Reshaping a minibinder against the BOA6 carrier domain

The surface this binder covers is a largely helical patch of nonpolar side chains, bordered by polar and charged ones, on the carrier domain of the reducing polyketide synthase BOA6 from Botryotinia fuckeliana. All structures and binding outcomes here are computer predictions, not measurements.

Target sequence: DEVLGVMQKCFAKQLELILQADSGSIDESAPLTQLGIDSLIAVEIRSWFLKEAGVSLPVLKILGGAAAKDLCELACEEY

Starting binder, 84 residues: SISMKDVAREAAEDAVKEYLLKNLDNVEEIGEDVGEVVFDKYKNNPNFDVSGVPPPGASEEEILDTFKALVVAFAAMRIIEANQ

Computed backbone of the complex, before any changes:
């Protein structure tokens, strides 16, 4: 899906900025909690999806073991 | 052979996981309610500093929304850490 692909690329770039990770180093299938996000970062991610896609993702989904790919898929279903 | 005791232990782990997930869902609703009440106490306090909250140039409604998300996220992390 073209929308999903664009969203995945944009979110990966956002995660690189938030986590100060090298370009292309984010494993989109790894749980975000494994990548080291905390409560503040989880809220930043929620705000990003709300601002950029108009979708309100619950912080519990973000903290509950979802991967970046999973969040993008959820956001696209609501888009 | 498949031990009945081992199967029961594995099923018990599944039941515990379901219980923990159910409690996390409850904390979202409770955290949002508590967040709204607490925010109402502070929103007119001139010393209440909302700078550094992540939303872009936010209205009161947007600040409240973010505050509730923070309360839920902090509470959820405390529960997750307590169950490890």
């Amino acid at each position: 899906d073209e929308v999903l692909g664009v969203m995945q690329k944009c979110f990966a770039k956002q995660l690189e900025l938030i986590l100060q990770a090298d370009s292309g180093s984010i494993d989109e299938s790894a749980p975000l909690t494994q990548l080291g996000i905390d409560s503040l970062i989880a809220v930043e991610i929620r705000s990003w999806f709300l601002k950029e896609a108009g979708v309100s993702l619950p912080v519990l989904k973000i903290l509950g073991g979802a991967a970046a790919k999973d969040l993008c898929e959820l956001a696209c279903e609501e888009y | 052979s498949i031990s009945m005791k081992d199967v029961a232990r594995e099923a018990a782990e599944d039941a515990v996981k379901e219980y923990l997930l159910k409690n996390l869902d409850n904390v979202e609703e409770i955290g949002e309610d508590v967040g709204e009440v607490v925010f109402d106490k502070y929103k007119n306090n001139p010393n209440f500093d909302v700078s550094g909250v992540p939303p872009p140039g936010a209205s009161e409604e947007e600040i409240l929304d973010t505050f509730k998300a923070l309360v839920v996220a902090f509470a959820a992390m405390r529960i997750i850490e307590a169950n490890q």

The binder starts out leaning mainly on its third helix. Its Asp65 forms a salt bridge with target Arg46, while Ala69, Leu70, Val72, Ala73, Phe74 and Met77 spread across target Ser39, Leu40, Val43, Arg46, Val59 and Leu63. From the second helix, Val27 reaches target Leu60. Every replacement below is in the binder, and each variant is built on and compared with the running best, initially this design.

The Asp65Leu and Val72Ile variant is predicted to bind less strongly. Asp65 pairs with target Arg46 and Val72 rests on target Val59, but the variant has no reliable placement. Leucine cannot form a salt bridge, which is a plausible cause, though the replacements are not tested apart.

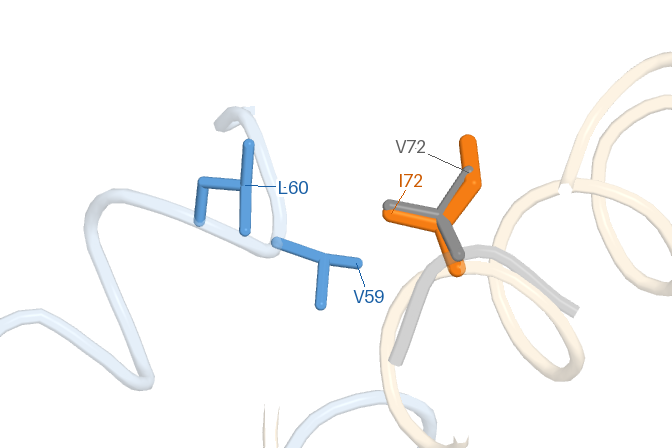
Val72Ile beside target Val59 and Leu60, with the old side chain gray, the new one orange and target residues blue. Only one of the repeated predictions is pictured each time, with dashes for its possible hydrogen bonds; the description keeps to bonds found in a majority of the models.

Put simply, Leu70Asp is predicted to make the binder stick less tightly. Leu70 covers target Val43, and with aspartate the model cannot settle on a binding mode. Burying a carboxylate against valine costs hydration and offers no polar partner, which likely explains it.

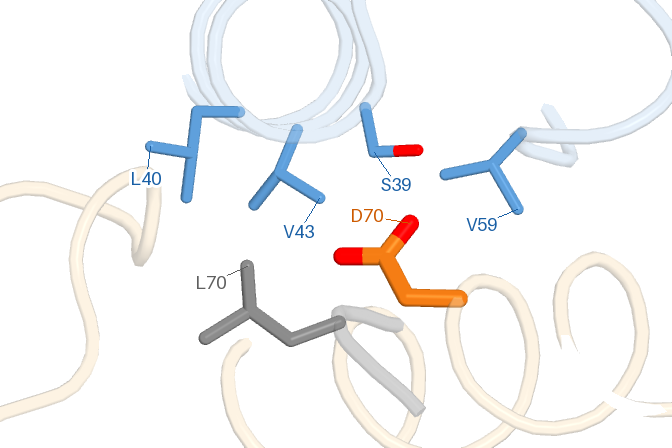
Leu70Asp laid onto the earlier design's pose, near target Ser39, Leu40, Val43 and Val59.

With Leu24Ile, Glu28Met, Asp65Asn and Met77Leu, predicted binding deteriorates versus the running best. Leu24, in a loop, grazes target Leu60, Glu28 in helix 2 brushes Pro58 and Leu60, and Met77 lies against Ser39 and Leu63. No dependable complex emerges. Position 65 again loses its charge, but any of these replacements could be responsible.

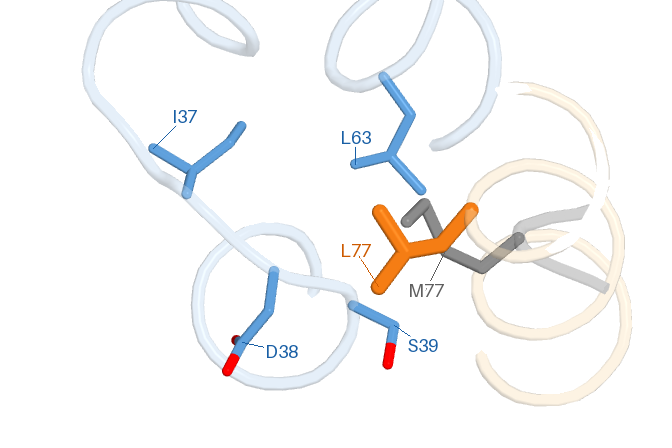
Met77Leu near target Ile37, Asp38, Ser39 and Leu63.

Regarding the target, Asp40Glu is expected to bind about as well as the running best. Neither acid at this helix 2 position keeps a contact with the target, so the extra length seems immaterial, and the starting design stays.

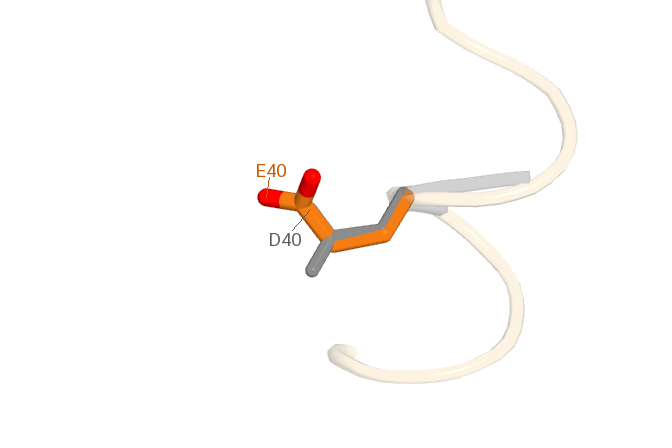
Asp40Glu, with no target residue close enough to draw.

Under Glu28Arg, interaction with the target is predicted to be disfavoured. Glu28 only skims target Pro58 and Leu60, yet the arginine variant's placement is uncertain. So light a contact hardly explains the loss; the charge reversal may matter instead.

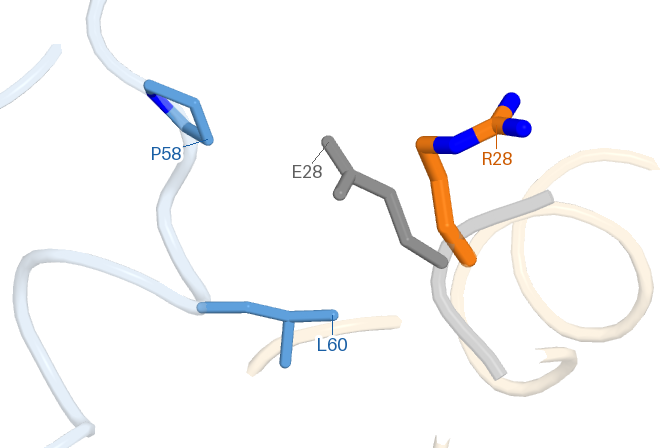
Glu28Arg beside target Pro58 and Leu60.

The Leu24Thr, Val72Ile and Met77Val variant is predicted to bind more strongly. Thr24 grazes target Leu60 as leucine does. Ile72 keeps target Val59 and adds Leu60, while the shorter Val77 keeps Leu63 but gives up Ser39. Isoleucine's extra carbon bridging neighbouring nonpolar side chains is an appealing explanation, though not an isolated one. All three replacements carry forward.

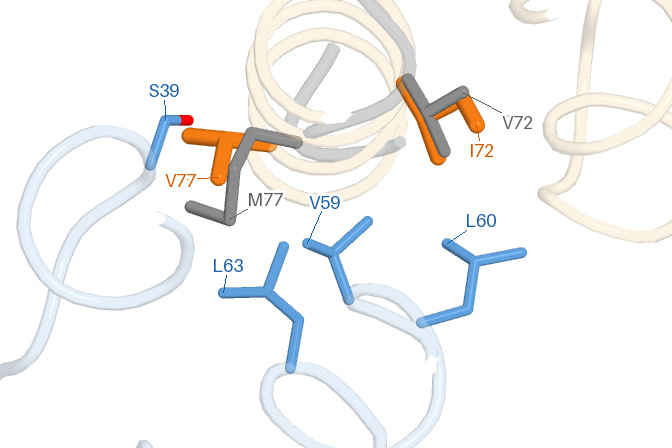
Val72Ile and Met77Val with target Ser39, Val59, Leu60 and Leu63.

Put simply, Val27Ser, Ala69Leu, Leu70Asn and Ile72Val together are expected to make the binder stick far less tightly. Beforehand, Val27 meets target Leu60, Ala69 meets Val43 and Arg46, Leu70 meets Val43, and Ile72 spans Val59 and Leu60. Afterwards there is no trustworthy pose. Making 27 and 70 polar while trimming 72 plausibly strips away nonpolar cover, and leucine may crowd position 69.

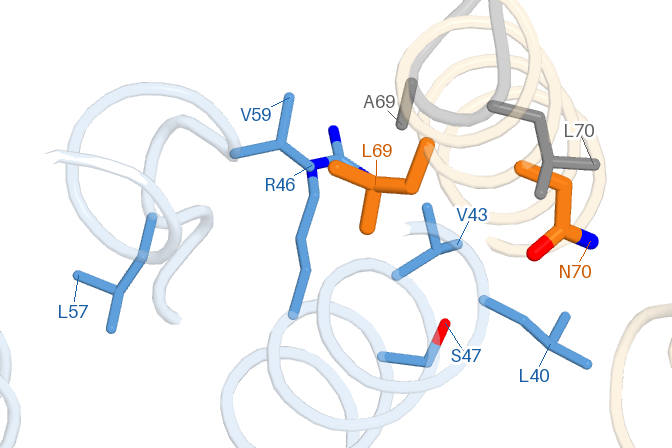
Ala69Leu and Leu70Asn laid onto the earlier design's pose, near target Leu40, Val43, Arg46, Ser47, Leu57 and Val59.

With Lys5Arg, Ala69Gly and Leu70Phe, computed binding deteriorates sharply. Lys5, in helix 1, lies against target Leu40 in the running best, and both Ala69 and Leu70 touch target Val43. The variant finds no convincing fit. Glycine removes a packing methyl and tends to loosen helices, and phenylalanine's rigid ring may not fit where leucine does, but the blame cannot be divided.

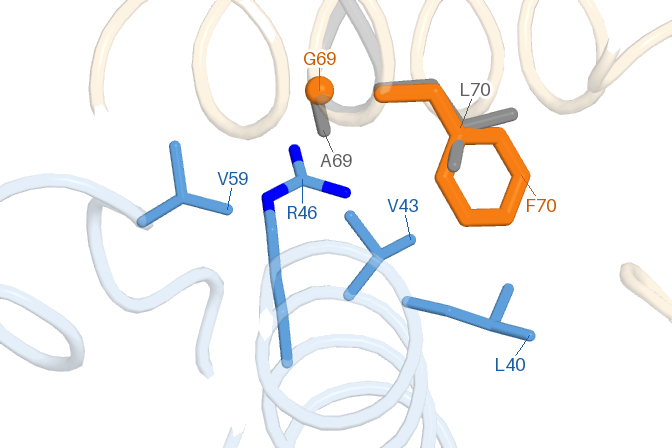
Ala69Gly and Leu70Phe laid onto the earlier design's pose, near target Leu40, Val43, Arg46 and Val59.

Regarding the target, the Ile72Leu and Ile80Val variant is a worse predicted binder than the running best. Ile72 sits on target Val59 and Leu60, and Ile80, further along helix 3, just reaches Leu63. Although both replacements stay nonpolar, the pose becomes unreliable. Shape may matter, since leucine branches further from the backbone than isoleucine, or the shortening at 80 may be the cost.

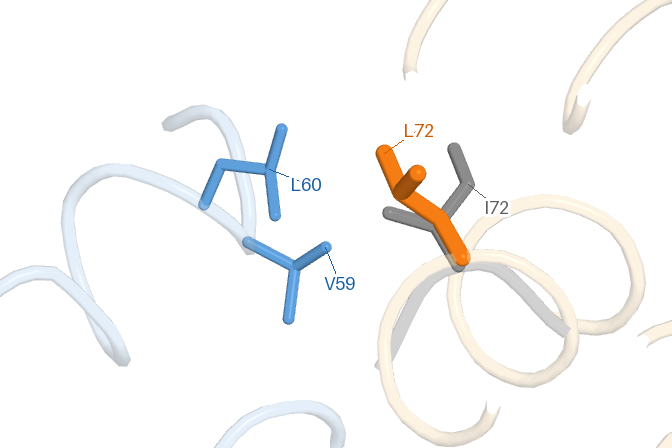
Ile72Leu beside target Val59 and Leu60.

Under Ser3Pro and Val77Met, the modelled interaction is favoured. Position 3, in the N-terminal loop, has no lasting target contact either way. The restored Met77 touches target Leu63 as valine does, and binder Lys5 loses its contact with target Leu40. The contacts do not explain the gain, though they leave room for a better fit by flexible methionine or a stiffer loop from proline. This becomes the running best.

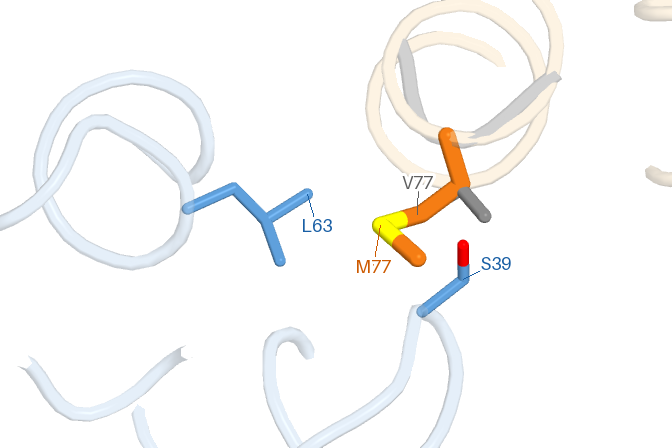
Val77Met near target Ser39 and Leu63.

The Ile72Asp, Ala73Gly and Ile80Ala variant is predicted to bind much less strongly. Ala73 nestles against target Ser39 and Val59 and makes a backbone hydrogen bond to Ser39, with Ile72 on Val59 and Leu60 and Ile80 at the edge of Leu63. No credible pose survives. A charge facing nonpolar residues, a more flexible helix and less side-chain bulk could all contribute.

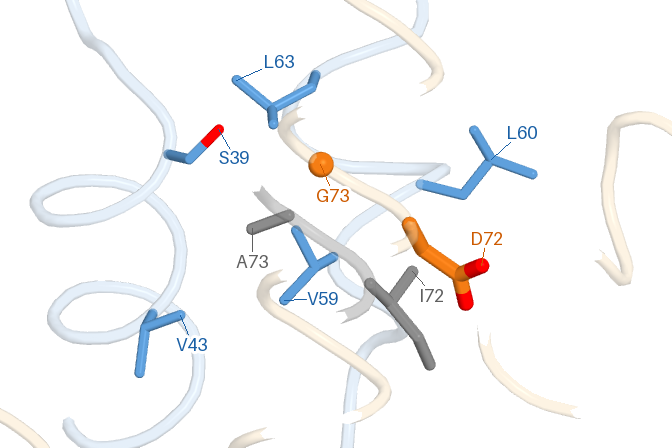
Ala73Gly and Ile72Asp with target Ser39, Val43, Val59, Leu60 and Leu63.

Put simply, Ala69Tyr with Ile80Thr is expected to make the binder stick far less tightly. Ala69 fits against target Val43 and Arg46, and the variant cannot be placed with any certainty. Tyrosine may be too large there, although the more polar Thr80, replacing a light touch on target Leu63, could also hurt.

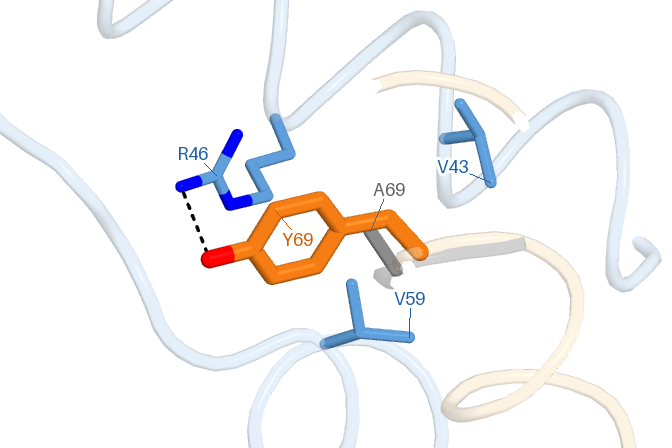
Ala69Tyr near target Val43, Arg46 and Val59.

With Ala69Asn alone, predicted binding holds roughly steady. Asparagine keeps the contact with target Arg46 and trades Val43 for Val59. The position evidently accepts a modest polar side chain, perhaps because it borders an arginine. The running best keeps alanine.

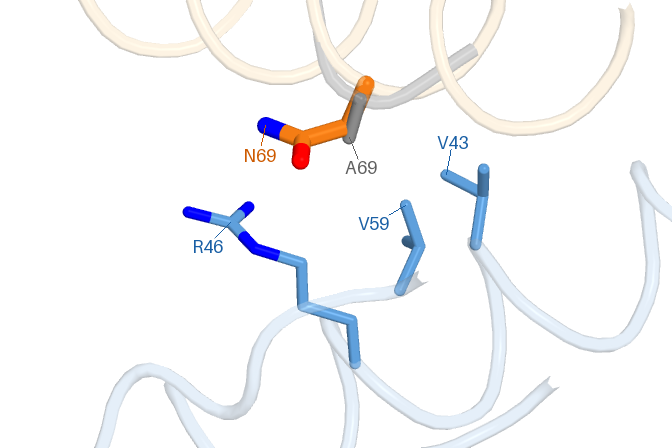
Ala69Asn near target Val43, Arg46 and Val59.

Regarding the target, Lys17Glu is a far better predicted binder than the running best, and it carries forward. Neither side chain at this helix 1 position keeps a target contact, so the contacts cannot explain it. The charge reversal might steady the binder's own fold, but that is a guess.

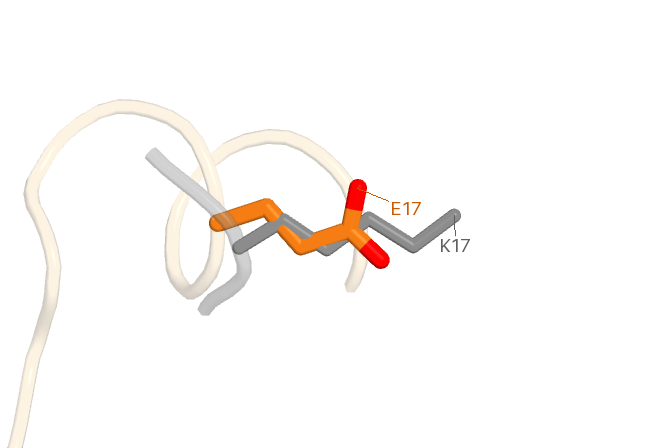
Lys17Glu, with no target residue close enough to draw.

Under Asp40Glu, Val53Ile, Glu61Ala and Ala69Asn, interaction is predicted to be favoured. In a binder loop, Val53 touches target Leu40 and Val43, whereas Ile53 meets Val43 and Glu44. Asn69 again shifts from Val43 to Val59 while keeping Arg46, and binder positions 40 and 61 have no steady target contact. Elsewhere, binder Lys5 and Phe74 pick up target Leu40, and Val27 picks up Leu60, suggesting a snugger overall fit. Asp40Glu and Ala69Asn are each about neutral alone in earlier designs, which points toward 53 or 61 without proving it. All four are kept.

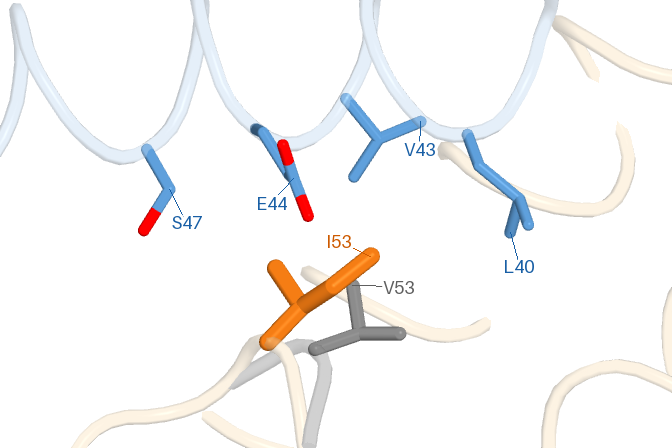
Val53Ile near target Leu40, Val43, Glu44 and Ser47.

The Thr24Val, Leu70Tyr and Phe74Met variant is expected to bind much less strongly. Val24 loses threonine's light touch on target Leu60. Tyr70 keeps Val43 and adds Leu40, but Met74 only grazes Ser39 and Leu40, where phenylalanine sits firmly. Losing that broad ring may outweigh the new contact, or tyrosine may distort the fit.

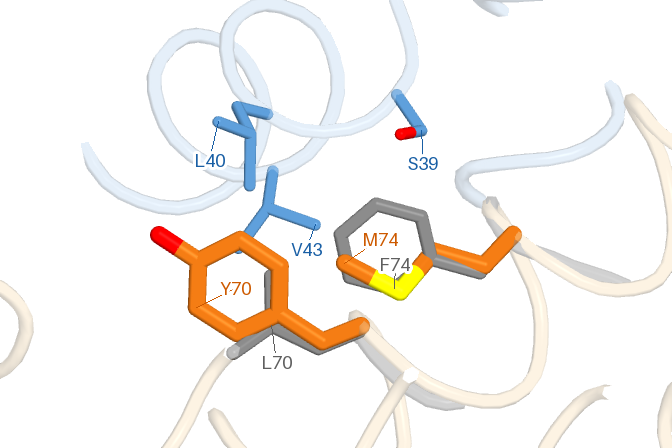
Leu70Tyr and Phe74Met with target Ser39, Leu40 and Val43.

The overall best design therefore carries Ser3Pro, Lys17Glu, Leu24Thr, Asp40Glu, Val53Ile, Glu61Ala, Ala69Asn and Val72Ile. It has a confidently modelled interface and is predicted to bind far better than the start.

Final binder: SIPMKDVAREAAEDAVEEYLLKNTDNVEEIGEDVGEVVFEKYKNNPNFDVSGIPPPGASEAEILDTFKNLVIAFAAMRIIEANQ

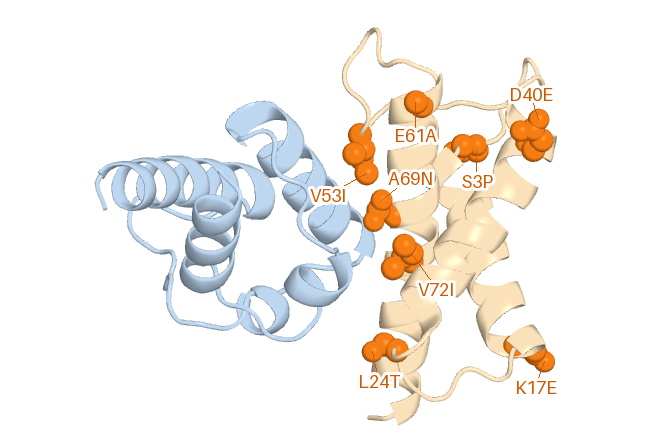
The final complex, with the target pale blue, the binder pale orange and side chains that differ from the start as orange spheres.

For this target, the predictions favour a mostly nonpolar helix face with an acid at one end. On the binder, that means Asp65 for target Arg46, Leu70 for Val43, Ile72 for Val59 and Leu60, a small Ala73 hydrogen bonding through its backbone to Ser39, Phe74 over Ser39 and Leu40, and Met77 toward Ser39 and Leu63. Position 69 takes alanine or asparagine. Around that core, Lys5 covers target Leu40, Val27 covers Leu60, and Ile53 meets Val43 and Glu44. Glutamate is strongly preferred to lysine at binder position 17, despite making no steady contact.

The clearest things to avoid are aspartate at binder position 70 and arginine at 28, each predicted to hurt on its own. On the weaker evidence of combined replacements, the predictions also disfavour neutralising Asp65, putting glycine at 69 or 73, placing bulky side chains at 69 or rings at 70, charging 72, shrinking Ile80 and giving up the ring at 74.